How does a binder grip a surface crowded with carboxylates? This site on a Geodermatophilaceae thioesterase mixes aspartates and glutamates with exposed backbone and small nonpolar patches, and polar groups that lose their water need new partners in return. Our binder is a nanobody, numbered sequentially along its chain, as is the target. All structures and binding effects here are computed, not measured.

Target: MPRYRMPVTHRPNRDGSAVTSRHVPYYLALEVASDAWARLLDELGDGLLSTADVAVVHTEFDFRRELFTGELDVDVEVTRVGRSSVAFAVALYQRDLLAGTGETVVAQTDEARLVSVPLSPVQRAMLESLVAA

Starting nanobody: QVQLQESGGGLVQPGGSLRLSCAASGDTKYIRTVGWYRQAPGHQRELVAVKKGPYDPKYTESVKGRFTISRDNARKMVYLQMNSLKPEDTAVYYCNAISSRWNGGYIVEYDYWGQGTQVTVSS

Co-folded model of the target and the binder:
Amino acid sequence: MPRYRMPVTHRPNRDGSAVTSRHVPYYLALEVASDAWARLLDELGDGLLSTADVAVVHTEFDFRRELFTGELDVDVEVTRVGRSSVAFAVALYQRDLLAGTGETVVAQTDEARLVSVPLSPVQRAMLESLVAA
Amino acid sequence: QVQLQESGGGLVQPGGSLRLSCAASGDTKYIRTVGWYRQAPGHQRELVAVKKGPYDPKYTESVKGRFTISRDNARKMVYLQMNSLKPEDTAVYYCNAISSRWNGGYIVEYDYWGQGTQVTVSS
């Protein structure tokens, strides 16, 4: 199961000033989670399937601890392979404490990104090889 | 960073065949799109063939049925098989690769080019 070390920092306020709170709002945690499963797909897809070939069709997340700016450790794994879709599980850690868990499901799209497309046998075999035991 | 190096160009008679090769090196795992372009003297560079992700290759009309693009990810190679060559195919052929990476909610693309290889079809 890959683990990624990922930074989390605030964006400036609308007036350009810095955010002074160290607390990470939930949407930045979701951004880190999204970057993790996207990185896994791009690194392991080996030209067969990438983040540019999919669309998110479901995501859910449970927050368990406050997060702060700095770095997060993110565990990511493929949990299921459907007809046209793949599910990723994500766990966020900070300072070795579990802070949140989530799932994101993506579906392969056609080139125009209008409809879902079944995974090919080669794509399915690759994704199923990544499923955690 | 990705580096591309073409080979396999040369002089060939009309009706002949050549196979162009493009060796990719560096950070190649994010390459999603590969392609071949060509430029004849006095002309703009034009698309010849492109293979984008899991989708079928596309070809400019003048080469359909004669040229075939292919990719060998294990060897980090892109090929252009050129059959039934015509004098009009004379040009410098360039390998192109586009890497696609997710970055903070967006797909970011980086475009890479080889130095080109000359194909000359004598009439």

## Round 1: position 55

We begin with glycine in place of Tyr55, a CDR2 residue that hydrogen-bonds to the target's Thr109 backbone and lies against its Asp110 and Glu111. Predicted binding is much weaker, and no reliable pose emerges. Losing the side chain probably removes an anchor.

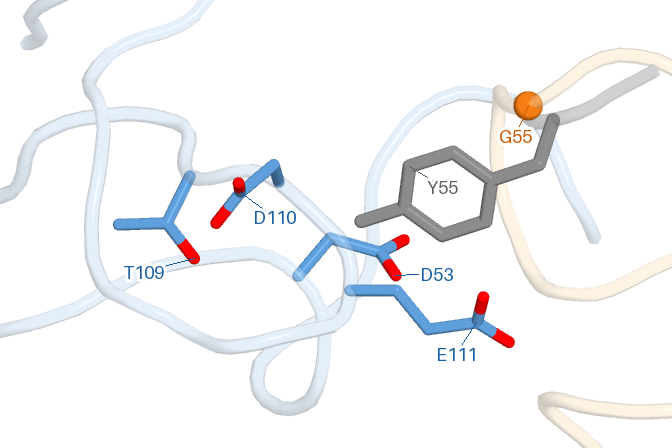
Glycine in place of Tyr55, with the old side chain gray, the new residue orange, and target Asp53 and Thr109 to Glu111 blue. Throughout, dashed lines are the polar contacts of just the one model drawn; some don't hold up in repeat predictions, and the text doesn't count them.

## Round 2: position 55

Next comes arginine in place of Tyr55, beside the same acidic residues. It scores far below the starting design, with no dependable pose. Opposite charge apparently cannot replace the ring's fit.

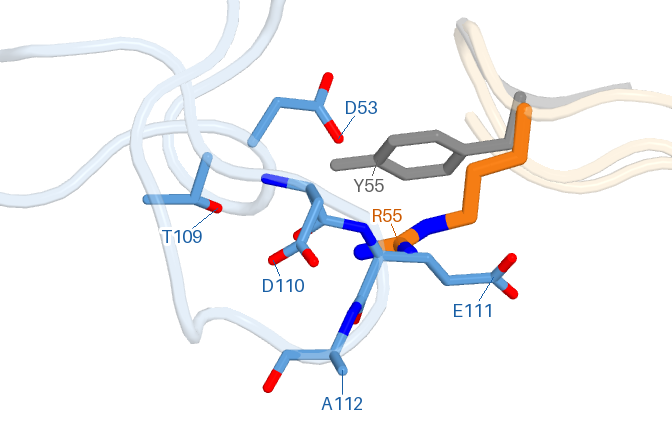
Arginine in place of Tyr55, overlaid on the earlier pose near target Asp110 and Glu111.

## Round 3: positions 55 and 107

Arginine in place of Tyr55 is paired with glutamate in place of Ile107, which contacts target Thr51 and Ala52 from CDR3. The predicted effect is strongly negative and the pose uncertain. The arginine alone does as much, so we cannot judge the glutamate.

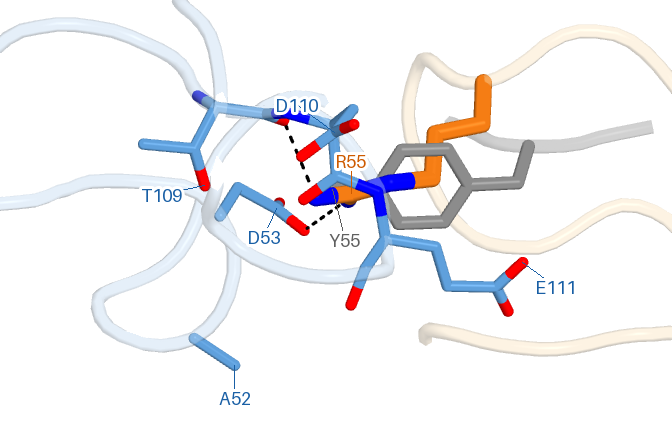
Arginine in place of Tyr55, with target Asp53, Asp110 and Glu111.

## Round 4: positions 30 and 55

Asparagine in place of Tyr55 accompanies leucine in place of Tyr30, a CDR1 residue that rests on target Asp42 and Glu43 and hydrogen-bonds to the latter. The pair is predicted to be highly deleterious, leaving no trustworthy pose. Either lost ring could be responsible.

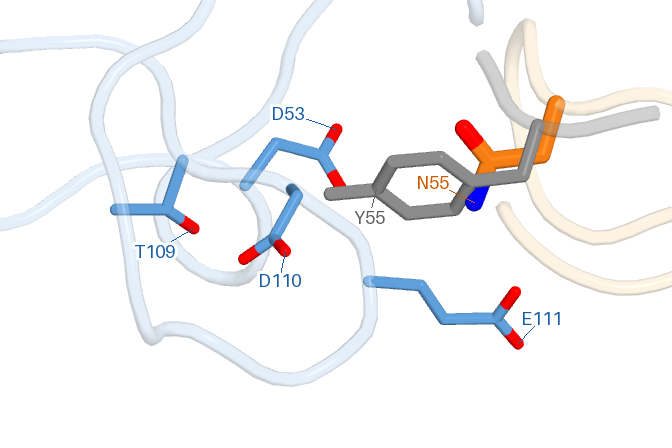
Asparagine in place of Tyr55, overlaid on the earlier pose near target Thr109 to Glu111.

## Round 5: position 107

Tryptophan in place of Ile107 enlarges the side chain over target Thr51 and Ala52. The mutation is predicted to be neutral and is not kept. Tryptophan meets target Ser50 and hydrogen-bonds to Thr51, while binder Lys29 and Tyr55 gain hydrogen bonds. Binder Arg32 and Trp102 lose some packing, perhaps cancelling those gains.

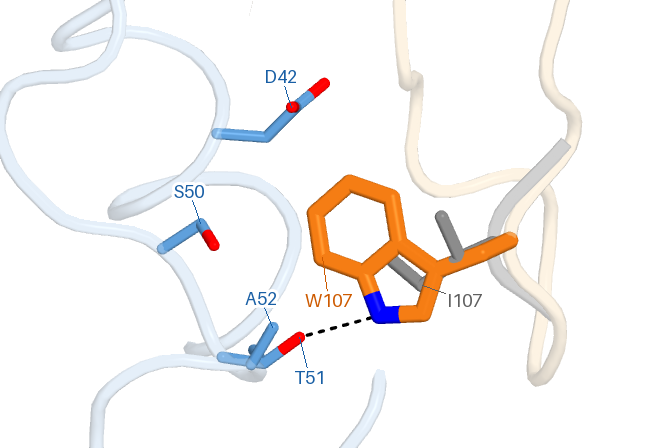
Tryptophan in place of Ile107 near target Ser50 to Ala52, with the old binder overlaid on the new pose.

## Round 6: position 53

Asparagine in place of Gly53 adds a side chain where CDR2 only grazes target Gly47. The variant scores far below the running best and cannot be placed reliably. The loop may need glycine's small size or backbone freedom.

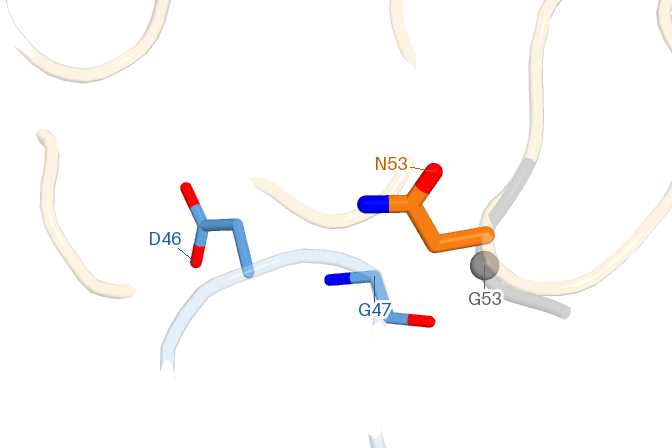
Asparagine in place of Gly53, with target Asp46 and Gly47.

## Round 7: position 52

Consider tyrosine in place of Lys52, which forms a salt bridge with target Glu111. Predicted binding is far weaker, with no clear pose, plausibly because a neutral ring cannot supply that charge pairing.

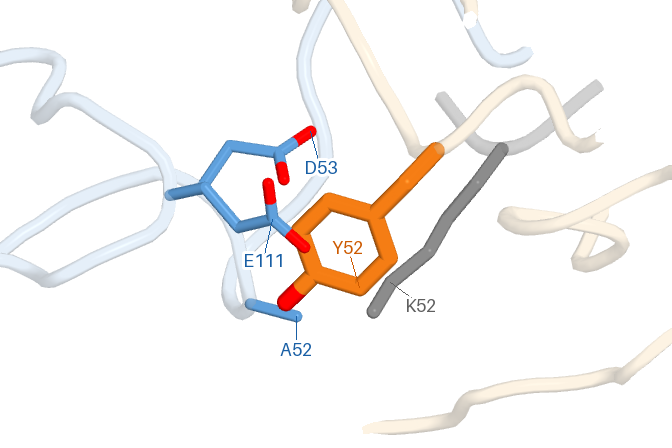
Tyrosine in place of Lys52, with target Asp53 and Glu111.

## Round 8: position 55

Serine in place of Tyr55 shortens the residue that reaches the target's Thr109 backbone. The predicted effect is sharply negative, and the pose is unresolved. Serine keeps a hydroxyl but probably lacks the necessary reach and surface.

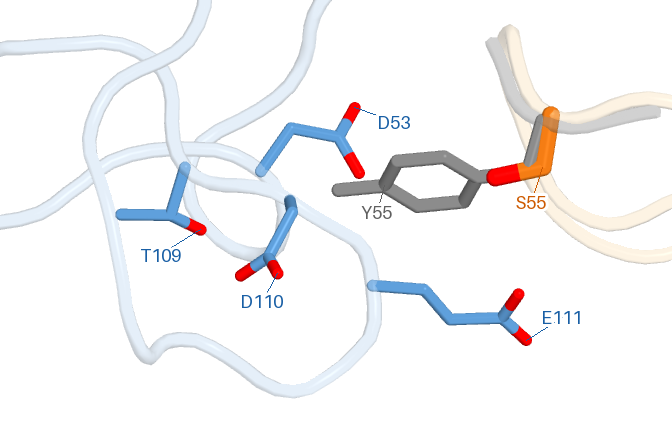
Serine in place of Tyr55, overlaid on the earlier pose near target Thr109 to Glu111.

## Round 9: positions 32 and 58

Here we have lysine in place of Arg32 and arginine in place of Lys58. Arg32 touches target Ala52 and pairs with Asp53; Lys58 pairs with target Glu111. Together they score far below the running best, without a credible pose. Charge is conserved, suggesting that geometry matters, but the two effects are not separated.

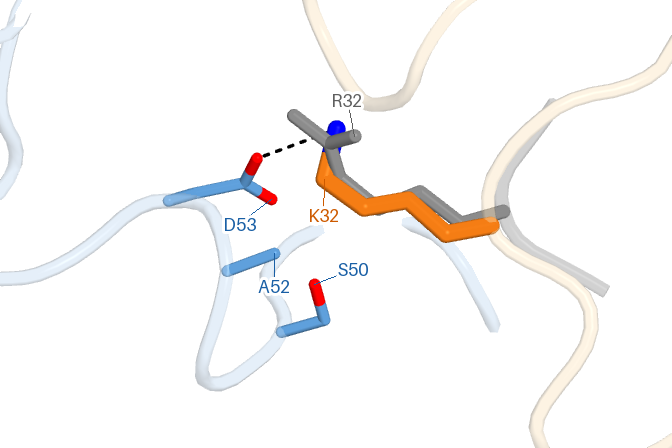
Lysine in place of Arg32, with target Ala52 and Asp53.

## Round 10: position 55

Phenylalanine in place of Tyr55 keeps the ring that lies on target Asp110 and Glu111 and omits the hydroxyl. This is predicted to be severely deleterious, with no settled pose. The hydrogen bond to target Thr109 therefore looks important.

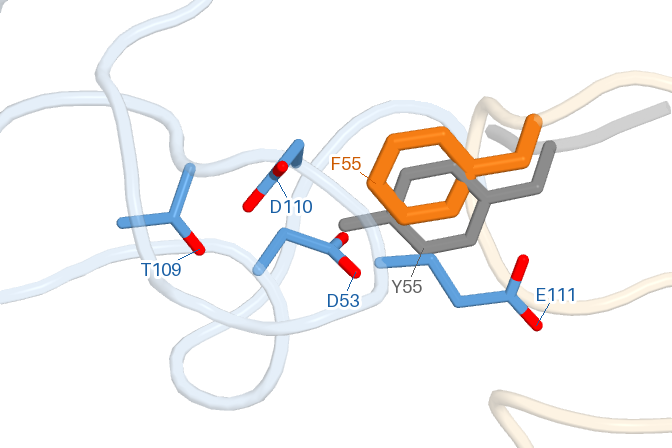
Phenylalanine in place of Tyr55, with target Thr109 to Glu111.

## Round 11: position 107

Tyrosine in place of Ile107 brings a phenol to target Thr51 and Ala52. Predicted binding is much weaker, and the placement is doubtful. Bulk alone cannot explain this, since tryptophan is tolerated.

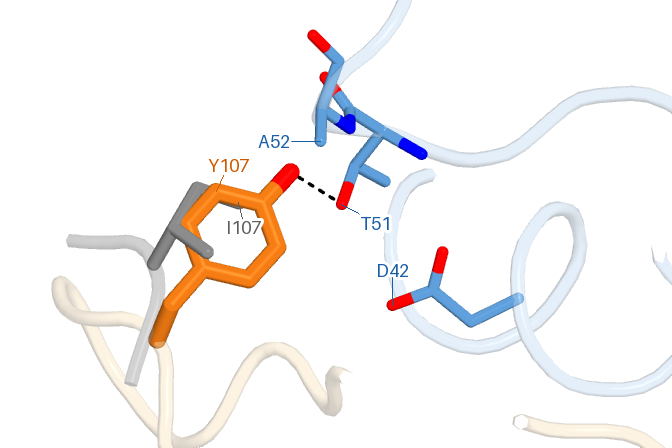
Tyrosine in place of Ile107, with target Thr51 and Ala52.

## Round 12: position 32

Histidine in place of Arg32 alters the contact with target Ala52 and the salt bridge to Asp53. It scores above the starting design and becomes the running best. Histidine lies against target Asp53 and hydrogen-bonds to it. Binder Lys29 gains a salt bridge to target Glu43 and hydrogen bonds to the Glu43 and Asp46 backbones, while binder Ile107 loses target Thr51. The shorter residue may let CDR1 seat better.

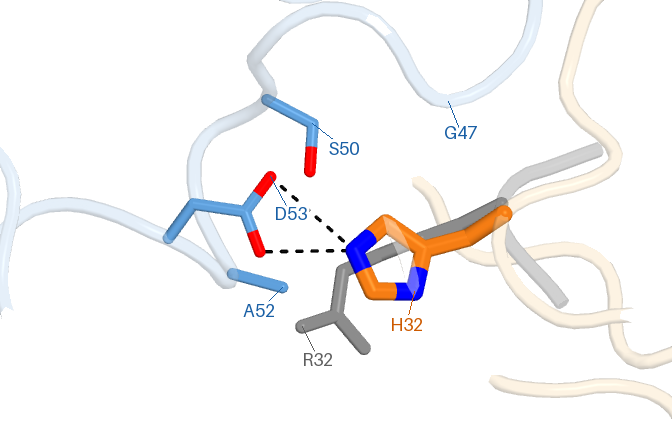
Histidine in place of Arg32, with target Ala52 and Asp53.

## Round 13: position 104

Now take arginine in place of Gly104, a CDR3 residue that just brushes target Asp35. The predicted effect is positive, and the mutation is carried forward with His32. Arginine forms a salt bridge with target Glu31 and hydrogen-bonds to the Thr9 backbone, while its own backbone bonds to target Arg11 and Asp35. Binder His32, Tyr55 and Trp102 also gain contacts. These additions presumably outweigh repulsion from target Arg11.

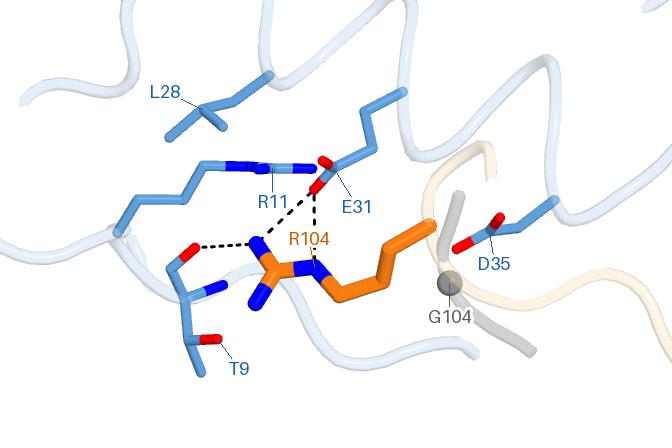
Arginine in place of Gly104, with target Thr9, Arg11, Glu31 and Asp35.

## Round 14: position 53

Threonine in place of Gly53 adds a branched side chain where the binder skims target Gly47 and Asp53. The result scores far below the running best. Threonine hydrogen-bonds to the target's Gly47 backbone and touches its Leu48, but binder Tyr30 loses target Glu43, and binder His32 loses target Ala52. A side chain here may displace CDR1.

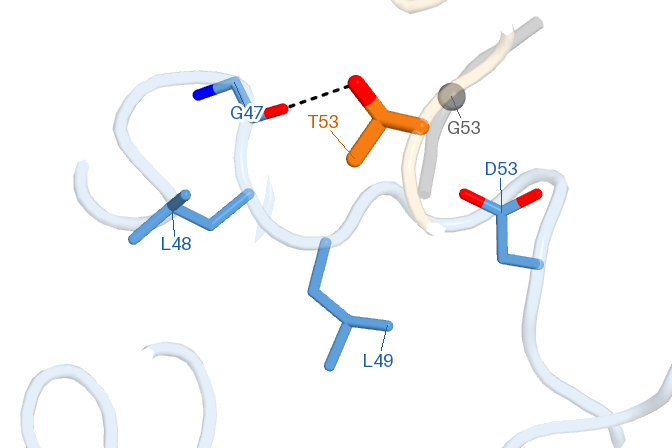
Threonine in place of Gly53, with target Gly47 and Leu48.

## Round 15: position 55

We try valine in place of Tyr55, which now hydrogen-bonds to the backbones of target Thr109 and Asp110. Predicted binding is far weaker, with no convincing pose, likely because valine offers neither ring nor hydroxyl.

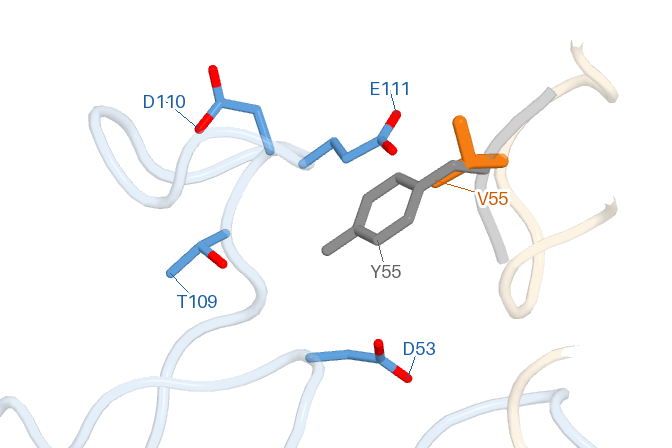
Valine in place of Tyr55, overlaid on the earlier pose near target Thr109 to Glu111.

## Round 16: position 105

Lysine in place of Gly105 puts a positive charge at a position in faint contact with target Asp35. It is predicted to be strongly deleterious. No reliable pose is available to explain why, though CDR3 may need glycine to turn here.

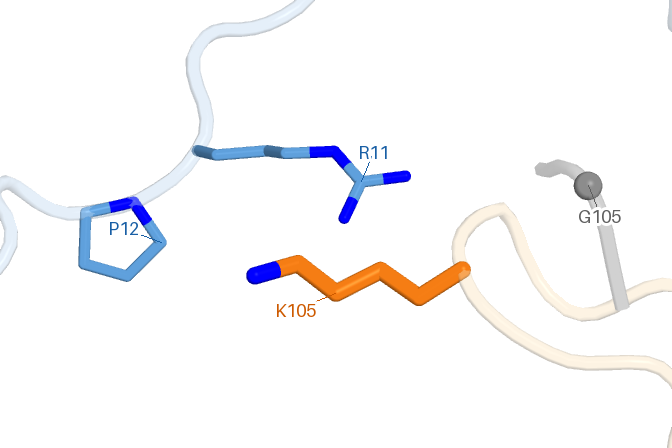
Lysine in place of Gly105, overlaid on the earlier pose near target Arg11 and Pro12.

## Round 17: position 107

Leucine in place of Ile107 moves a methyl branch beside target Thr51 and Ala52. The predicted effect is negative. Leucine touches both residues, while binder Trp102 trades packing against target Trp37 for a hydrogen bond to Ser34, so the cost may be indirect.

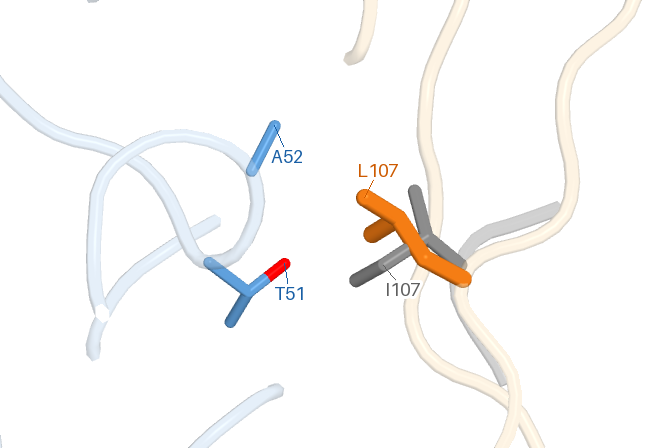
Leucine in place of Ile107, with target Thr51 and Ala52.

## Round 18: positions 31 and 58

Arginine in place of Ile31, whose backbone hydrogen-bonds to that of target Gly47, comes with arginine in place of Lys58, a partner of target Glu111. The pair is predicted to be beneficial, and both are kept. Arg58 retains the salt bridge, while Arg31 scarcely reaches target Asp46 and Gly47. These contacts do not explain the gain, and neither mutation can be credited alone.

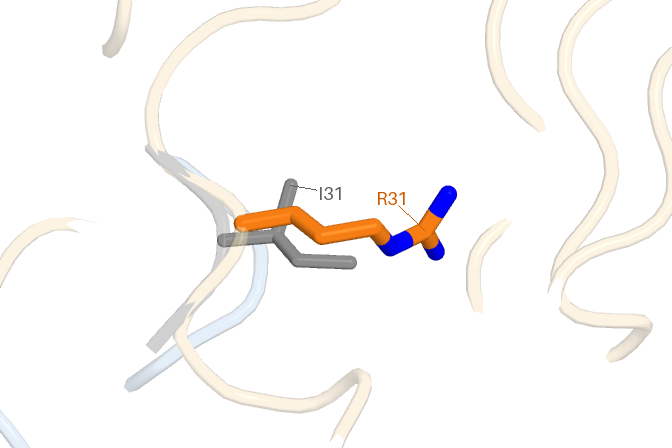
Arginine in place of Ile31, with no target residue close enough to draw.

## What the target asks for

The best design overall carries Arg31, His32, Arg58 and Arg104. It scores far above the start, and its interface is modelled with confidence.

Final nanobody: QVQLQESGGGLVQPGGSLRLSCAASGDTKYRHTVGWYRQAPGHQRELVAVKKGPYDPRYTESVKGRFTISRDNARKMVYLQMNSLKPEDTAVYYCNAISSRWNRGYIVEYDYWGQGTQVTVSS

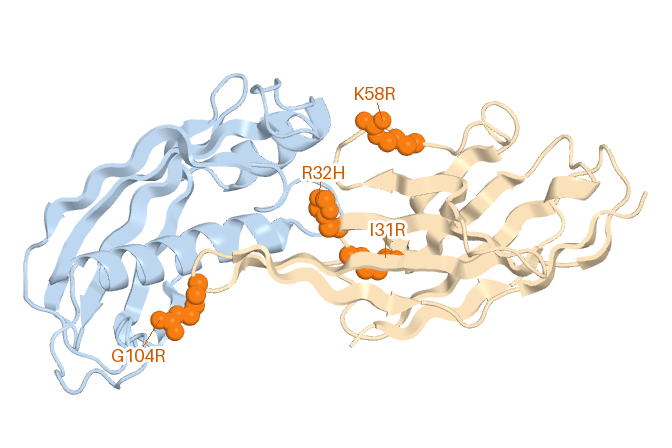
The final complex, with the target pale blue, the binder pale orange and the mutated side chains as orange spheres.

The predictions favor well-placed partners for the target's acids: binder Lys29 at target Glu43, Lys52 and Arg58 at target Glu111, and Arg104 at target Glu31. Charge is not everything, since histidine at binder position 32 suits target Asp53 better than arginine does.

Aromatic residues that also hydrogen-bond carry much of the remaining modelled interface. Binder Tyr55 tolerates none of the replacements tried and seems to need both ring and hydroxyl. Binder Tyr30 covers target Asp42 and Glu43, and binder Trp102 covers target Asp35, Ala38 and Thr51, although neither is tested alone. At binder position 107, the predictions favor isoleucine or tryptophan over leucine or tyrosine. They also argue against adding side chains at binder Gly53 and Gly105, even with a target acid nearby.